# Shaping an antibody interface on ThiS

The target was the sulfur carrier protein ThiS from Tindallia. Its site mixed exposed hydrophobic side chains with arginines, lysines and small polar groups, beside a glycine-rich tail. An antibody Fv had to cover the greasy patches without leaving nearby charges and hydrogen-bonding groups unpartnered.

Target sequence: MITIRVNNKEMTVETDCTVDKLLEKLDYSPRSSVWINGRQLLLKEYTETILQDRDQVKLLRILGGG

Starting Fv: VH: EVKLVESGGGLVQPGGSLRLACATSGFTFEEYLMSWVRQPPGKALEWLGFIWNEANEYTTEYSASVKGRFTISRDNSQSSLYLQMNTLRAEDSATYYCARVDMERDGVIEYWGQGTLVTVSA VL: DIVMTQSPSSLAVSAGEKVTMNCKSSQSLLDSFDGNNNLAWYQQKPGQSPKLLIYWASTRDSGVPDRFTGSGSGTDFALTISSVQAEDLAVYYCKQYYSGDTFGGGTKLEIK

Backbone model:
């Protein structure tokens, strides 16, 4: 288990948790915008990016259907 | 200093087309989500749509009132935002505003241009 | 679409008076994960572009006077001006930014 901060809230995730799995856990759209430590990730990076202990994560909800 | 300057407004006949531009300066344009908003004379503000940055694959979203008729695009090399308006109707007459969106504040619109007037009249 | 309803459509008060205007959304604007309400208030003075006043329902933007207070959560929100000044003559719009963006119809504030 590692500890990360997501939108200024602490949470624990498993050590091999990828960004796409984090989004699923939190019921965010897979197309939500993600910053890790101030860098915006590309959508295509989500499945290969493994969260690290003490990562600072910002999630922004993507627009709804429409 | 952040600046947003809309242009391309004017008089157009119903059924016509018009392309608006928004020239930006004072920030790293390519990193920002950008928006268009309009206001008919004497009436409420109406959001038209967003365009995302490259990280989000330039995803666009439109209000139901303009979806299928209007297209938002951007040219990051020119730091410019565009609104292509097709099949114009009288109810599209409005001042059109370019807006920068603050992604750290969950997508709130933080800066507005001065607007450009579009009049659709026979 | 999230519908935003503002009331009243207009009001007139004397300088120094307190005013409250209301904004109601057709669904909750509360993000259950981070606790923020994605509701903003904008001021549009005659002949000018809109200006951001309040975001996250109750947080003042930089440079906004303390007399402006945003309140509410979920579906019911209010903007209060504690001591109205002449320069507050404007139309005030609420806007949701939870899913897409939707403006309310506006509340026109007149001074006397």
């Amino acid at each position: 288990m590692i500890t990360i901060r997501v939108n200024n809230k602490e949470m624990t995730v498993e050590t091999d948790c990828t960004v796409d799995k984090l989004l699923e856990k939190l019921d965010y759209s897979p197309r939500s915008s993600v910053w890790i430590n101030g860098r915006q990730l590309l959508l295509k990076e989500y499945t290969e990016t493994i969260l690290q202990d003490r990562d600072q994560v910002k999630l922004l909800r993507i627009l709804g259907g429409g | 200093e952040v600046k947003l300057v809309e242009s391309g407004g004017g008089l157009v006949q119903p059924g016509g087309s018009l392309r608006l531009a928004c020239a930006t300066s004072g920030f790293t344009f390519e990193e920002y989500l950008m928006s268009w908003v309009r206001q008919p004379p004497g009436k409420a503000l109406e959001w038209l749509g967003f365009i995302w940055n490259e990280a989000n694959e330039y995803t666009t979203e439109y209000s139901a009132s303009v979806k299928g008729r209007f297209t938002i695009s951007r040219d990051n090399s020119q730091s410019s935002l565009y609104l292509q308006m097709n099949t114009l109707r009288a109810e599209d007459s409005a001042t059109y505003y370019c807006a920068r969106v603050d992604m750290e504040r969950d997508g709130v619109i933080e800066y507005w241009g001065q607007g450009t007037l579009v009049t659709v009249s026979a | 679409d999230i519908v935003m309803t503002q009331s009243p459509s207009s009001l007139a008060v004397s300088a120094g008076e307190k005013v409250t205007m209301n904004c109601k959304s057709s669904q909750s604007l509360l993000d259950s994960f981070d606790g923020n309400n994605n509701l903003a208030w904008y001021q549009q003075k005659p002949g000018q572009s809109p200006k951001l006043l309040i975001y996250w329902a109750s947080t003042r933007d930089s440079g906004v006077p303390d007399r402006f207070t945003g309140s509410g959560s979920g579906t019911d929100f209010a903007l209060t001006i504690s001591s109205v000044q002449a320069e507050d003559l404007a139309v005030y719009y609420c806007k949701q930014y939870y899913s897409g963006d939707t403006f309310g119809g506006g509340t026109k504030l007149e001074i006397k």

All structures and binding outcomes here were predicted by computer, not measured. Numbering runs sequentially along each chain and follows no antibody scheme. Each candidate was built on, and compared with, the best design so far, called the parent.

## Heavy-chain N56P + E57I

In CDR-H2, Asn56 hydrogen-bonded to target Ser33 and the Arg31 backbone, while Glu57 formed a salt bridge with Arg31 and lay against Leu43. Substituting proline and isoleucine was expected to lower affinity sharply, and the parent was kept. No reliable pose emerged. Neither new side chain could supply those polar bonds, and proline may also have distorted the loop.

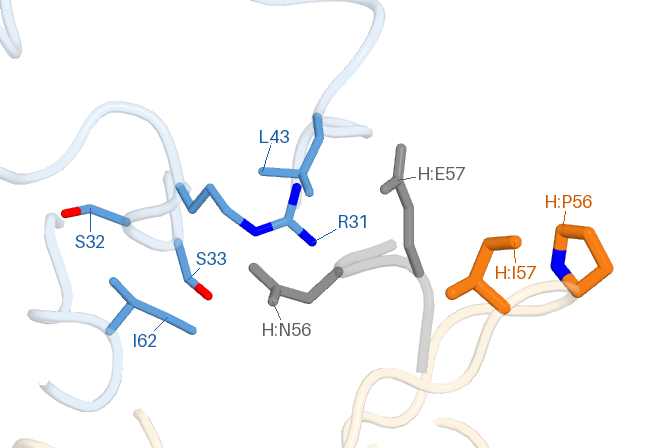
Heavy-chain N56P + E57I laid onto the parent's pose near target Arg31, Ser33 and Leu43, with old side chains gray, new ones orange and target residues blue. Each close-up shows one of several predicted models, with close polar atoms joined by dashes; the description keeps to bonds found in a majority of the models.

## Heavy-chain L33Y + light-chain D31E

Heavy-chain Leu33 had no stable contact, whereas light-chain Asp31 bonded to target Tyr28 and Arg61. With tyrosine and glutamate, predicted binding improved, and this candidate became the parent.

Tyr33 hydrogen-bonded to target Ser33 and Gln40 and packed against Leu60. Glu31 kept the Arg61 salt bridge but not the Tyr28 bond, and heavy-chain Trp52 and Asn56 let go of target Ser33. A ring tipped with a hydroxyl plausibly suited this mixed patch, although neither substitution was tested alone.

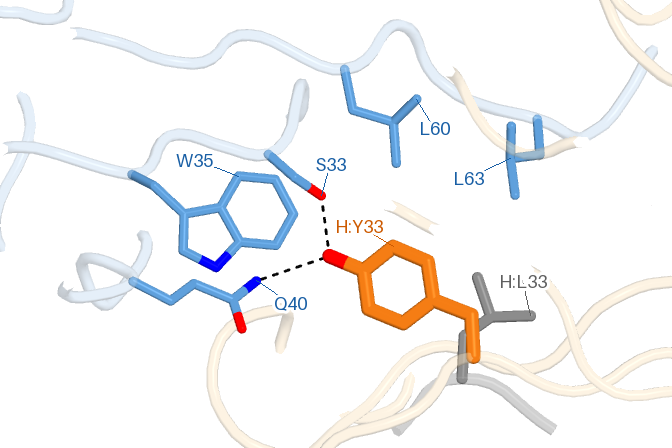
Heavy-chain L33Y beside target Ser33, Gln40 and Leu60.

## Heavy-chain E104D + D106Y + light-chain D101E

Heavy-chain Asp106 formed a salt bridge with target Lys58, which Glu104 only grazed; light-chain Asp101 brushed target Leu63. The triple variant was predicted to bind about as strongly and was not adopted. Asp104 took over the bridge, Tyr106 packed against target Asn7, Lys58 and Leu60, and Glu101 stayed marginal. The lysine apparently accepted an acidic partner from either CDR-H3 position.

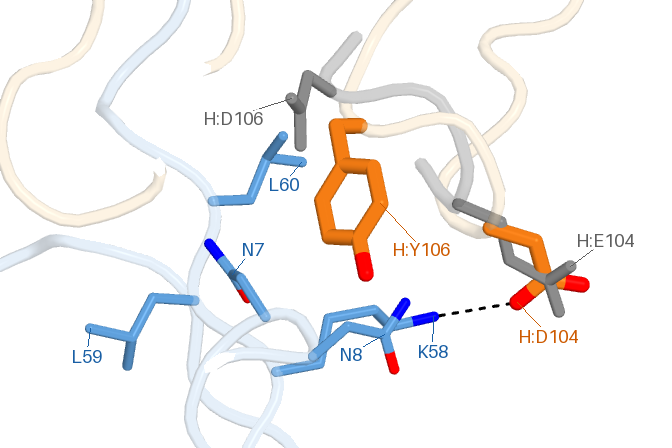
Heavy-chain E104D + D106Y near target Asn7, Lys58 and Leu60.

## Heavy-chain Y33T + light-chain F33T

Heavy-chain Tyr33 engaged target Ser33, Gln40 and Leu60, and light-chain Phe33 rested on target Val6 and Asn7. Threonine at both positions was expected to reduce affinity greatly, so the parent stood. The complex had no dependable pose. Threonine was probably too short to reach the tyrosine's partners, though the simultaneous loss of phenylalanine obscured the cause.

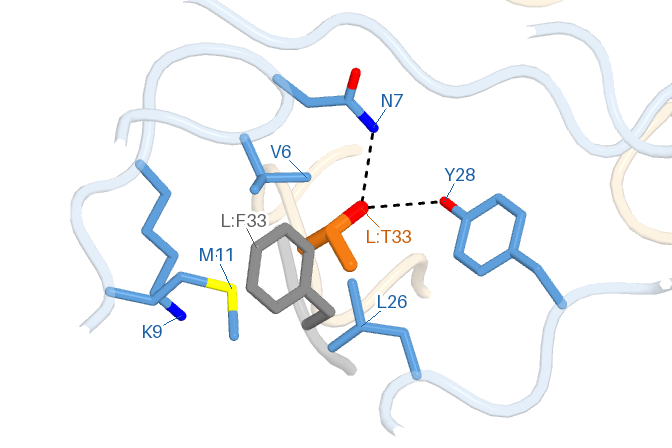
Light-chain F33T near target Val6, Asn7, Leu26 and Tyr28.

## Heavy-chain N56T + light-chain D34W

Heavy-chain Asn56 bonded to the target Arg31 backbone and packed on Leu43; light-chain Asp34 skimmed target Asn7 and Lys9. For this variant, computed binding was essentially unchanged, and the parent remained.

Trp34 covered target Val6, Asn7, Lys9 and Tyr28 and hydrogen-bonded to the last, but Thr56 made only glancing contact. Heavy-chain Glu104 replaced Asp106 at target Lys58. Gains on one chain may have offset losses on the other.

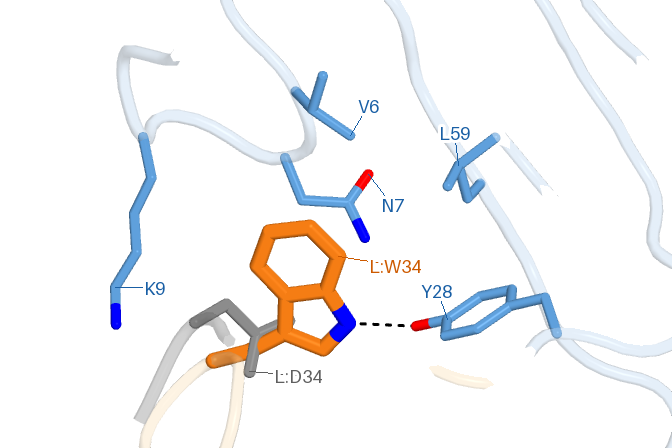
Light-chain D34W beside target Val6, Asn7, Lys9 and Tyr28.

## Heavy-chain F50L + light-chain G100S

Heavy-chain Phe50 packed against target Leu63, and light-chain Gly100 made a backbone hydrogen bond with the same residue. The leucine and serine variant was predicted to bind less strongly and was dropped.

Ser100 bonded to the backbone of target Leu63, Gly64 and Gly65. However, Leu50 shifted to target Ile62, and heavy-chain Trp52 also lost Leu63. Uncovering that leucine may have cost more than the added hydrogen bonds returned.

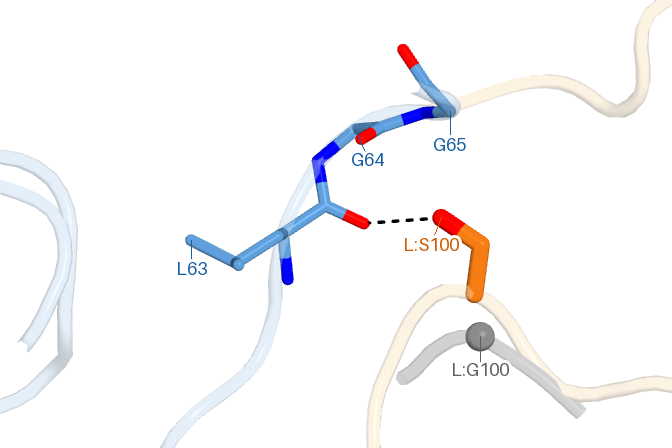
Light-chain G100S beside target Leu63, Gly64 and Gly65.

## Heavy-chain Y33P + N53S

Both Tyr33 and Asn53 hydrogen-bonded to target Gln40, with the tyrosine also reaching Ser33 and Leu60. Proline and serine were expected to weaken affinity severely and were not carried forward. No trustworthy pose was found. Proline had no hydroxyl and serine less reach than asparagine, so Gln40 may have lost both partners.

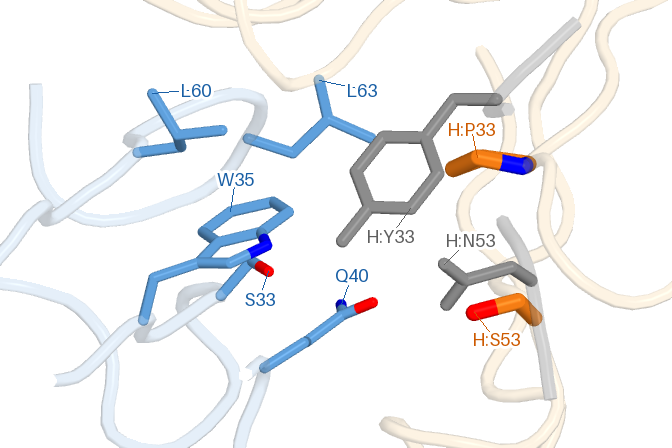
Heavy-chain Y33P + N53S near target Ser33, Gln40 and Leu60.

## Heavy-chain N56Q + light-chain Y98L

Heavy-chain Asn56 contacted the target Arg31 backbone and Leu43, while light-chain Tyr98 scarcely met target Arg61. With glutamine and leucine, modelled binding improved, making this candidate the parent.

Gln56 packed against target Ser33 and Leu43 and hydrogen-bonded to Tyr46; Leu98 merely brushed target Ile62. Light-chain Glu31 also gained packing on target Arg61, and Phe33 regained a backbone bond to target Lys9. Glutamine's extra methylene likely brought its amide within reach of Tyr46, though the pair shared the credit.

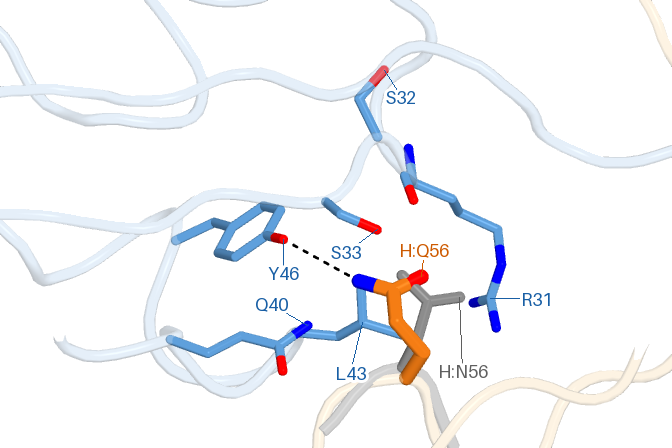
Heavy-chain N56Q among target Arg31, Ser33, Leu43 and Tyr46.

## Heavy-chain N53H + D106R + light-chain S99W

Heavy-chain Asn53 bonded to target Gln40 and Asp106 to target Lys58; light-chain Ser99 lay loosely by the target's tail glycines. This variant was predicted to bind far less strongly and was discarded.

His53 kept the Gln40 bond, Arg106 reached target Tyr28 and Leu60, and Trp99 packed on target Arg61. Heavy-chain Glu104 picked up Lys58, while Ala55 lost target Leu42. Added positive charge near a basic surface, or crowding, may have hurt, but the contacts did not explain so large a drop.

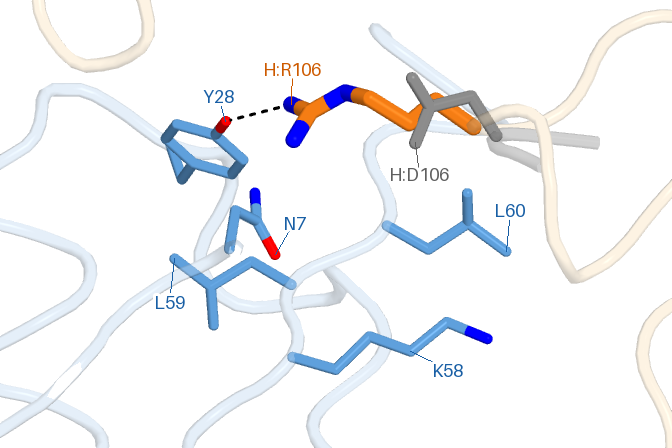
Heavy-chain D106R near target Tyr28, Lys58 and Leu60.

## Light-chain F33Q + D34P

Phe33 packed against target Val6, Met11, Leu26 and Tyr28, with a backbone bond to Lys9, and Asp34 hydrogen-bonded to target Asn7. Glutamine and proline were expected to leave affinity roughly intact; the parent was retained. Both new residues made only faint contact. This part of CDR-L1 therefore seemed to contribute less than its packing suggested, which pointed toward the heavy-chain tyrosine as the costlier loss in the double-threonine candidate.

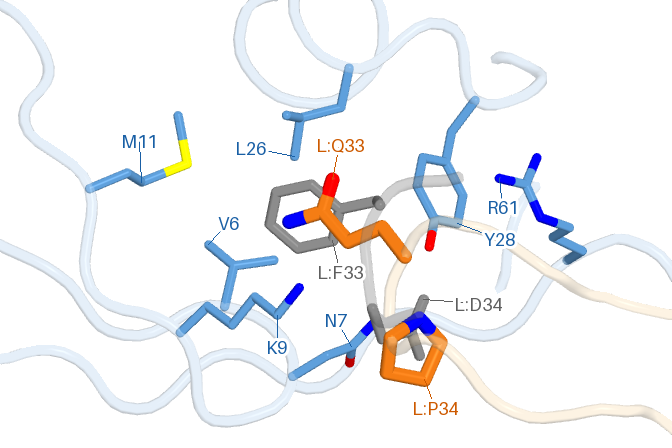
Light-chain F33Q + D34P near target Val6, Asn7, Lys9, Leu26 and Tyr28.

## Heavy-chain F50L + A55G

Phe50 rested on target Leu63. Ala55 packed against target Gln40 and Leu42 and formed a backbone hydrogen bond with Leu43. For this variant, modelled binding deteriorated greatly, and the parent stayed.

Leu50 still touched Leu63, and Gly55 kept the backbone bond but lost the packing. Removing the methyl group likely left a gap and loosened the loop, perhaps adding to a cost from F50L.

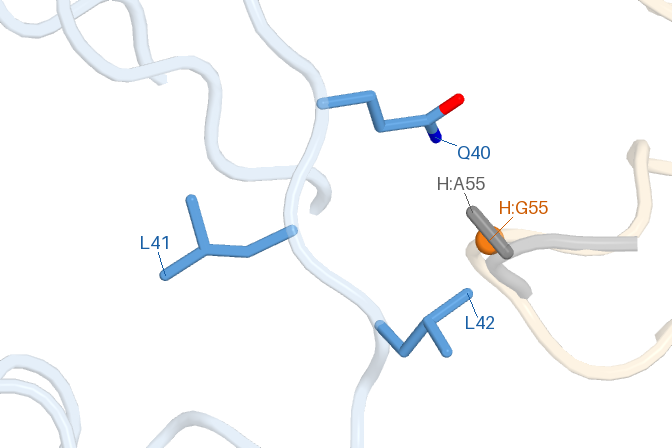
Heavy-chain A55G beside target Gln40, Leu41 and Leu42.

## Heavy-chain A55P + M103V

Ala55 sat against target Gln40, Leu42 and the Leu43 backbone, while Met103 packed on target Trp35 and Leu60. The proline and valine variant was predicted to bind about as strongly and did not replace the parent. All these contacts survived. Compact nonpolar side chains seemed sufficient at both sites, and because proline lacks a backbone NH, the Leu43 bond presumably used the carbonyl at position 55.

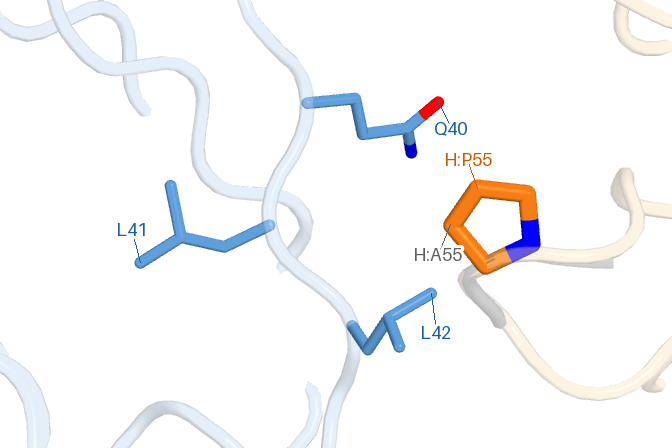
Heavy-chain A55P beside target Gln40, Leu41 and Leu42.

## Heavy-chain F50I + A55V + light-chain D101S

Heavy-chain Phe50 covered target Leu63, Ala55 met target Gln40, Leu42 and Leu43, and light-chain Asp101 had no lasting contact. Together the substitutions were expected to lower affinity and were set aside.

Ile50 kept Leu63 and Ser101 remained unengaged. Val55 retained the packing but lost the Leu43 backbone bond, perhaps because its branched side chain pushed the backbones apart. Losing the ring at position 50 may also have mattered.

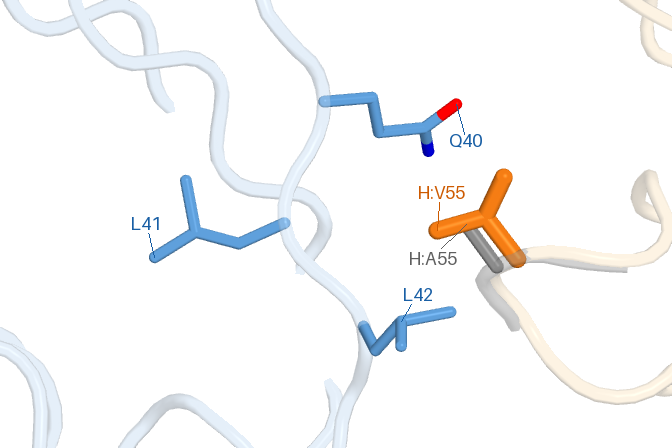
Heavy-chain A55V beside target Gln40, Leu41 and Leu42.

## Heavy-chain W52L + M103V + light-chain G100L

Heavy-chain Trp52 packed on target Leu63 and Met103 on target Trp35 and Leu60; light-chain Gly100 made a backbone bond with target Gly64. Predicted binding improved with these substitutions, and the candidate became the parent.

Leu52 packed against target Ile62, Val103 preserved the methionine's contacts, and Leu100 only grazed Leu63. Light-chain Ser32 gained a hydrogen bond to target Arg61, and Phe33 gained packing on target Lys9. Since M103V had appeared in a neutral candidate, the other substitutions may have reseated the target's tail, but none was isolated.

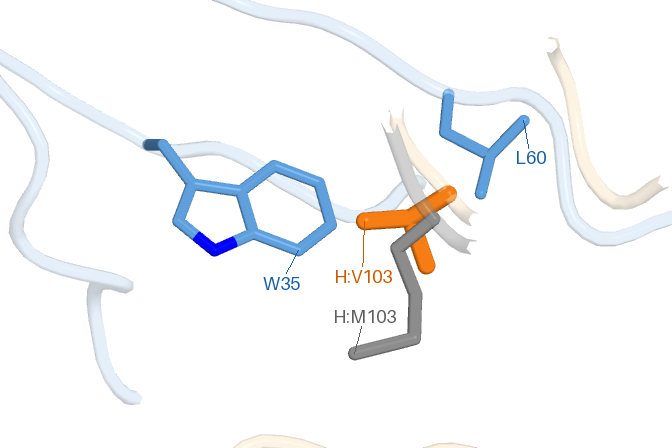
Heavy-chain M103V beside target Trp35 and Leu60.

## Heavy-chain Y58L + R105L + light-chain D34T

Heavy-chain Tyr58 and Arg105 had no persistent contacts, and light-chain Asp34 hydrogen-bonded to target Asn7. This variant was expected to bind about as strongly, so the parent was kept. Neither leucine engaged the target, and Thr34 packed on Asn7 without the bond. Light-chain Glu31 gained a bond to target Tyr28 as Ser32 lost its own to Arg61, plausibly an even trade.

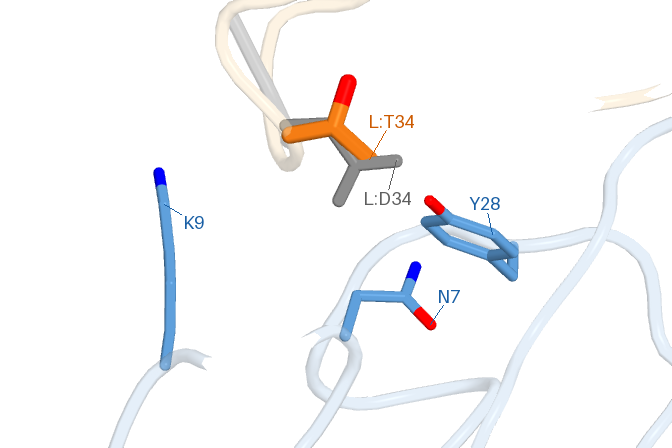
Light-chain D34T near target Asn7, Lys9 and Tyr28.

## The resulting design

The best design carried heavy-chain L33Y + W52L + N56Q + M103V and light-chain D31E + Y98L + G100L. Its interface was modelled with confidence, and it was predicted to bind far better than the starting Fv.

Final Fv: VH: EVKLVESGGGLVQPGGSLRLACATSGFTFEEYYMSWVRQPPGKALEWLGFILNEAQEYTTEYSASVKGRFTISRDNSQSSLYLQMNTLRAEDSATYYCARVDVERDGVIEYWGQGTLVTVSA VL: DIVMTQSPSSLAVSAGEKVTMNCKSSQSLLESFDGNNNLAWYQQKPGQSPKLLIYWASTRDSGVPDRFTGSGSGTDFALTISSVQAEDLAVYYCKQYLSLDTFGGGTKLEIK

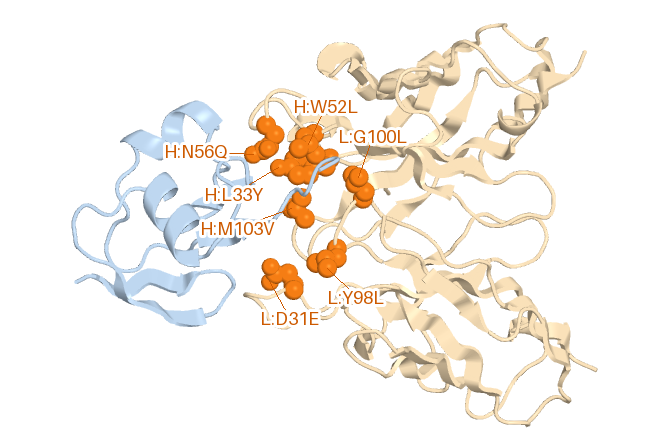
The whole final complex, with the target pale blue, the binder pale orange and side chains that differ from the start as orange spheres.

## What this target wants from a binder

With substitutions always tested in groups, preferences at single positions remained inferences. The predictions favored an interface carried mainly by the heavy chain. Its polar side chains needed reach: Tyr33 and Asn53 around target Gln40, Gln56 extending to target Tyr46, and Glu57 and Thr59 meeting target Arg31. Acidic partners also suited the other basic residues, with heavy-chain position 104 or 106 serving target Lys58 and light-chain Glu31 serving target Arg61.

For packing, the predictions favored alanine or proline at heavy-chain position 55, leucine at 52 against target Ile62, and valine or methionine at 103 over target Trp35 and Leu60. Light-chain position 34 was permissive. Substitutions to avoid, judged by the candidates that contained them, were replacing heavy-chain Phe50 with an aliphatic residue, shortening Tyr33, placing glycine or valine at 55, stripping the polar groups from 56 and 57 together, and introducing arginine at 106.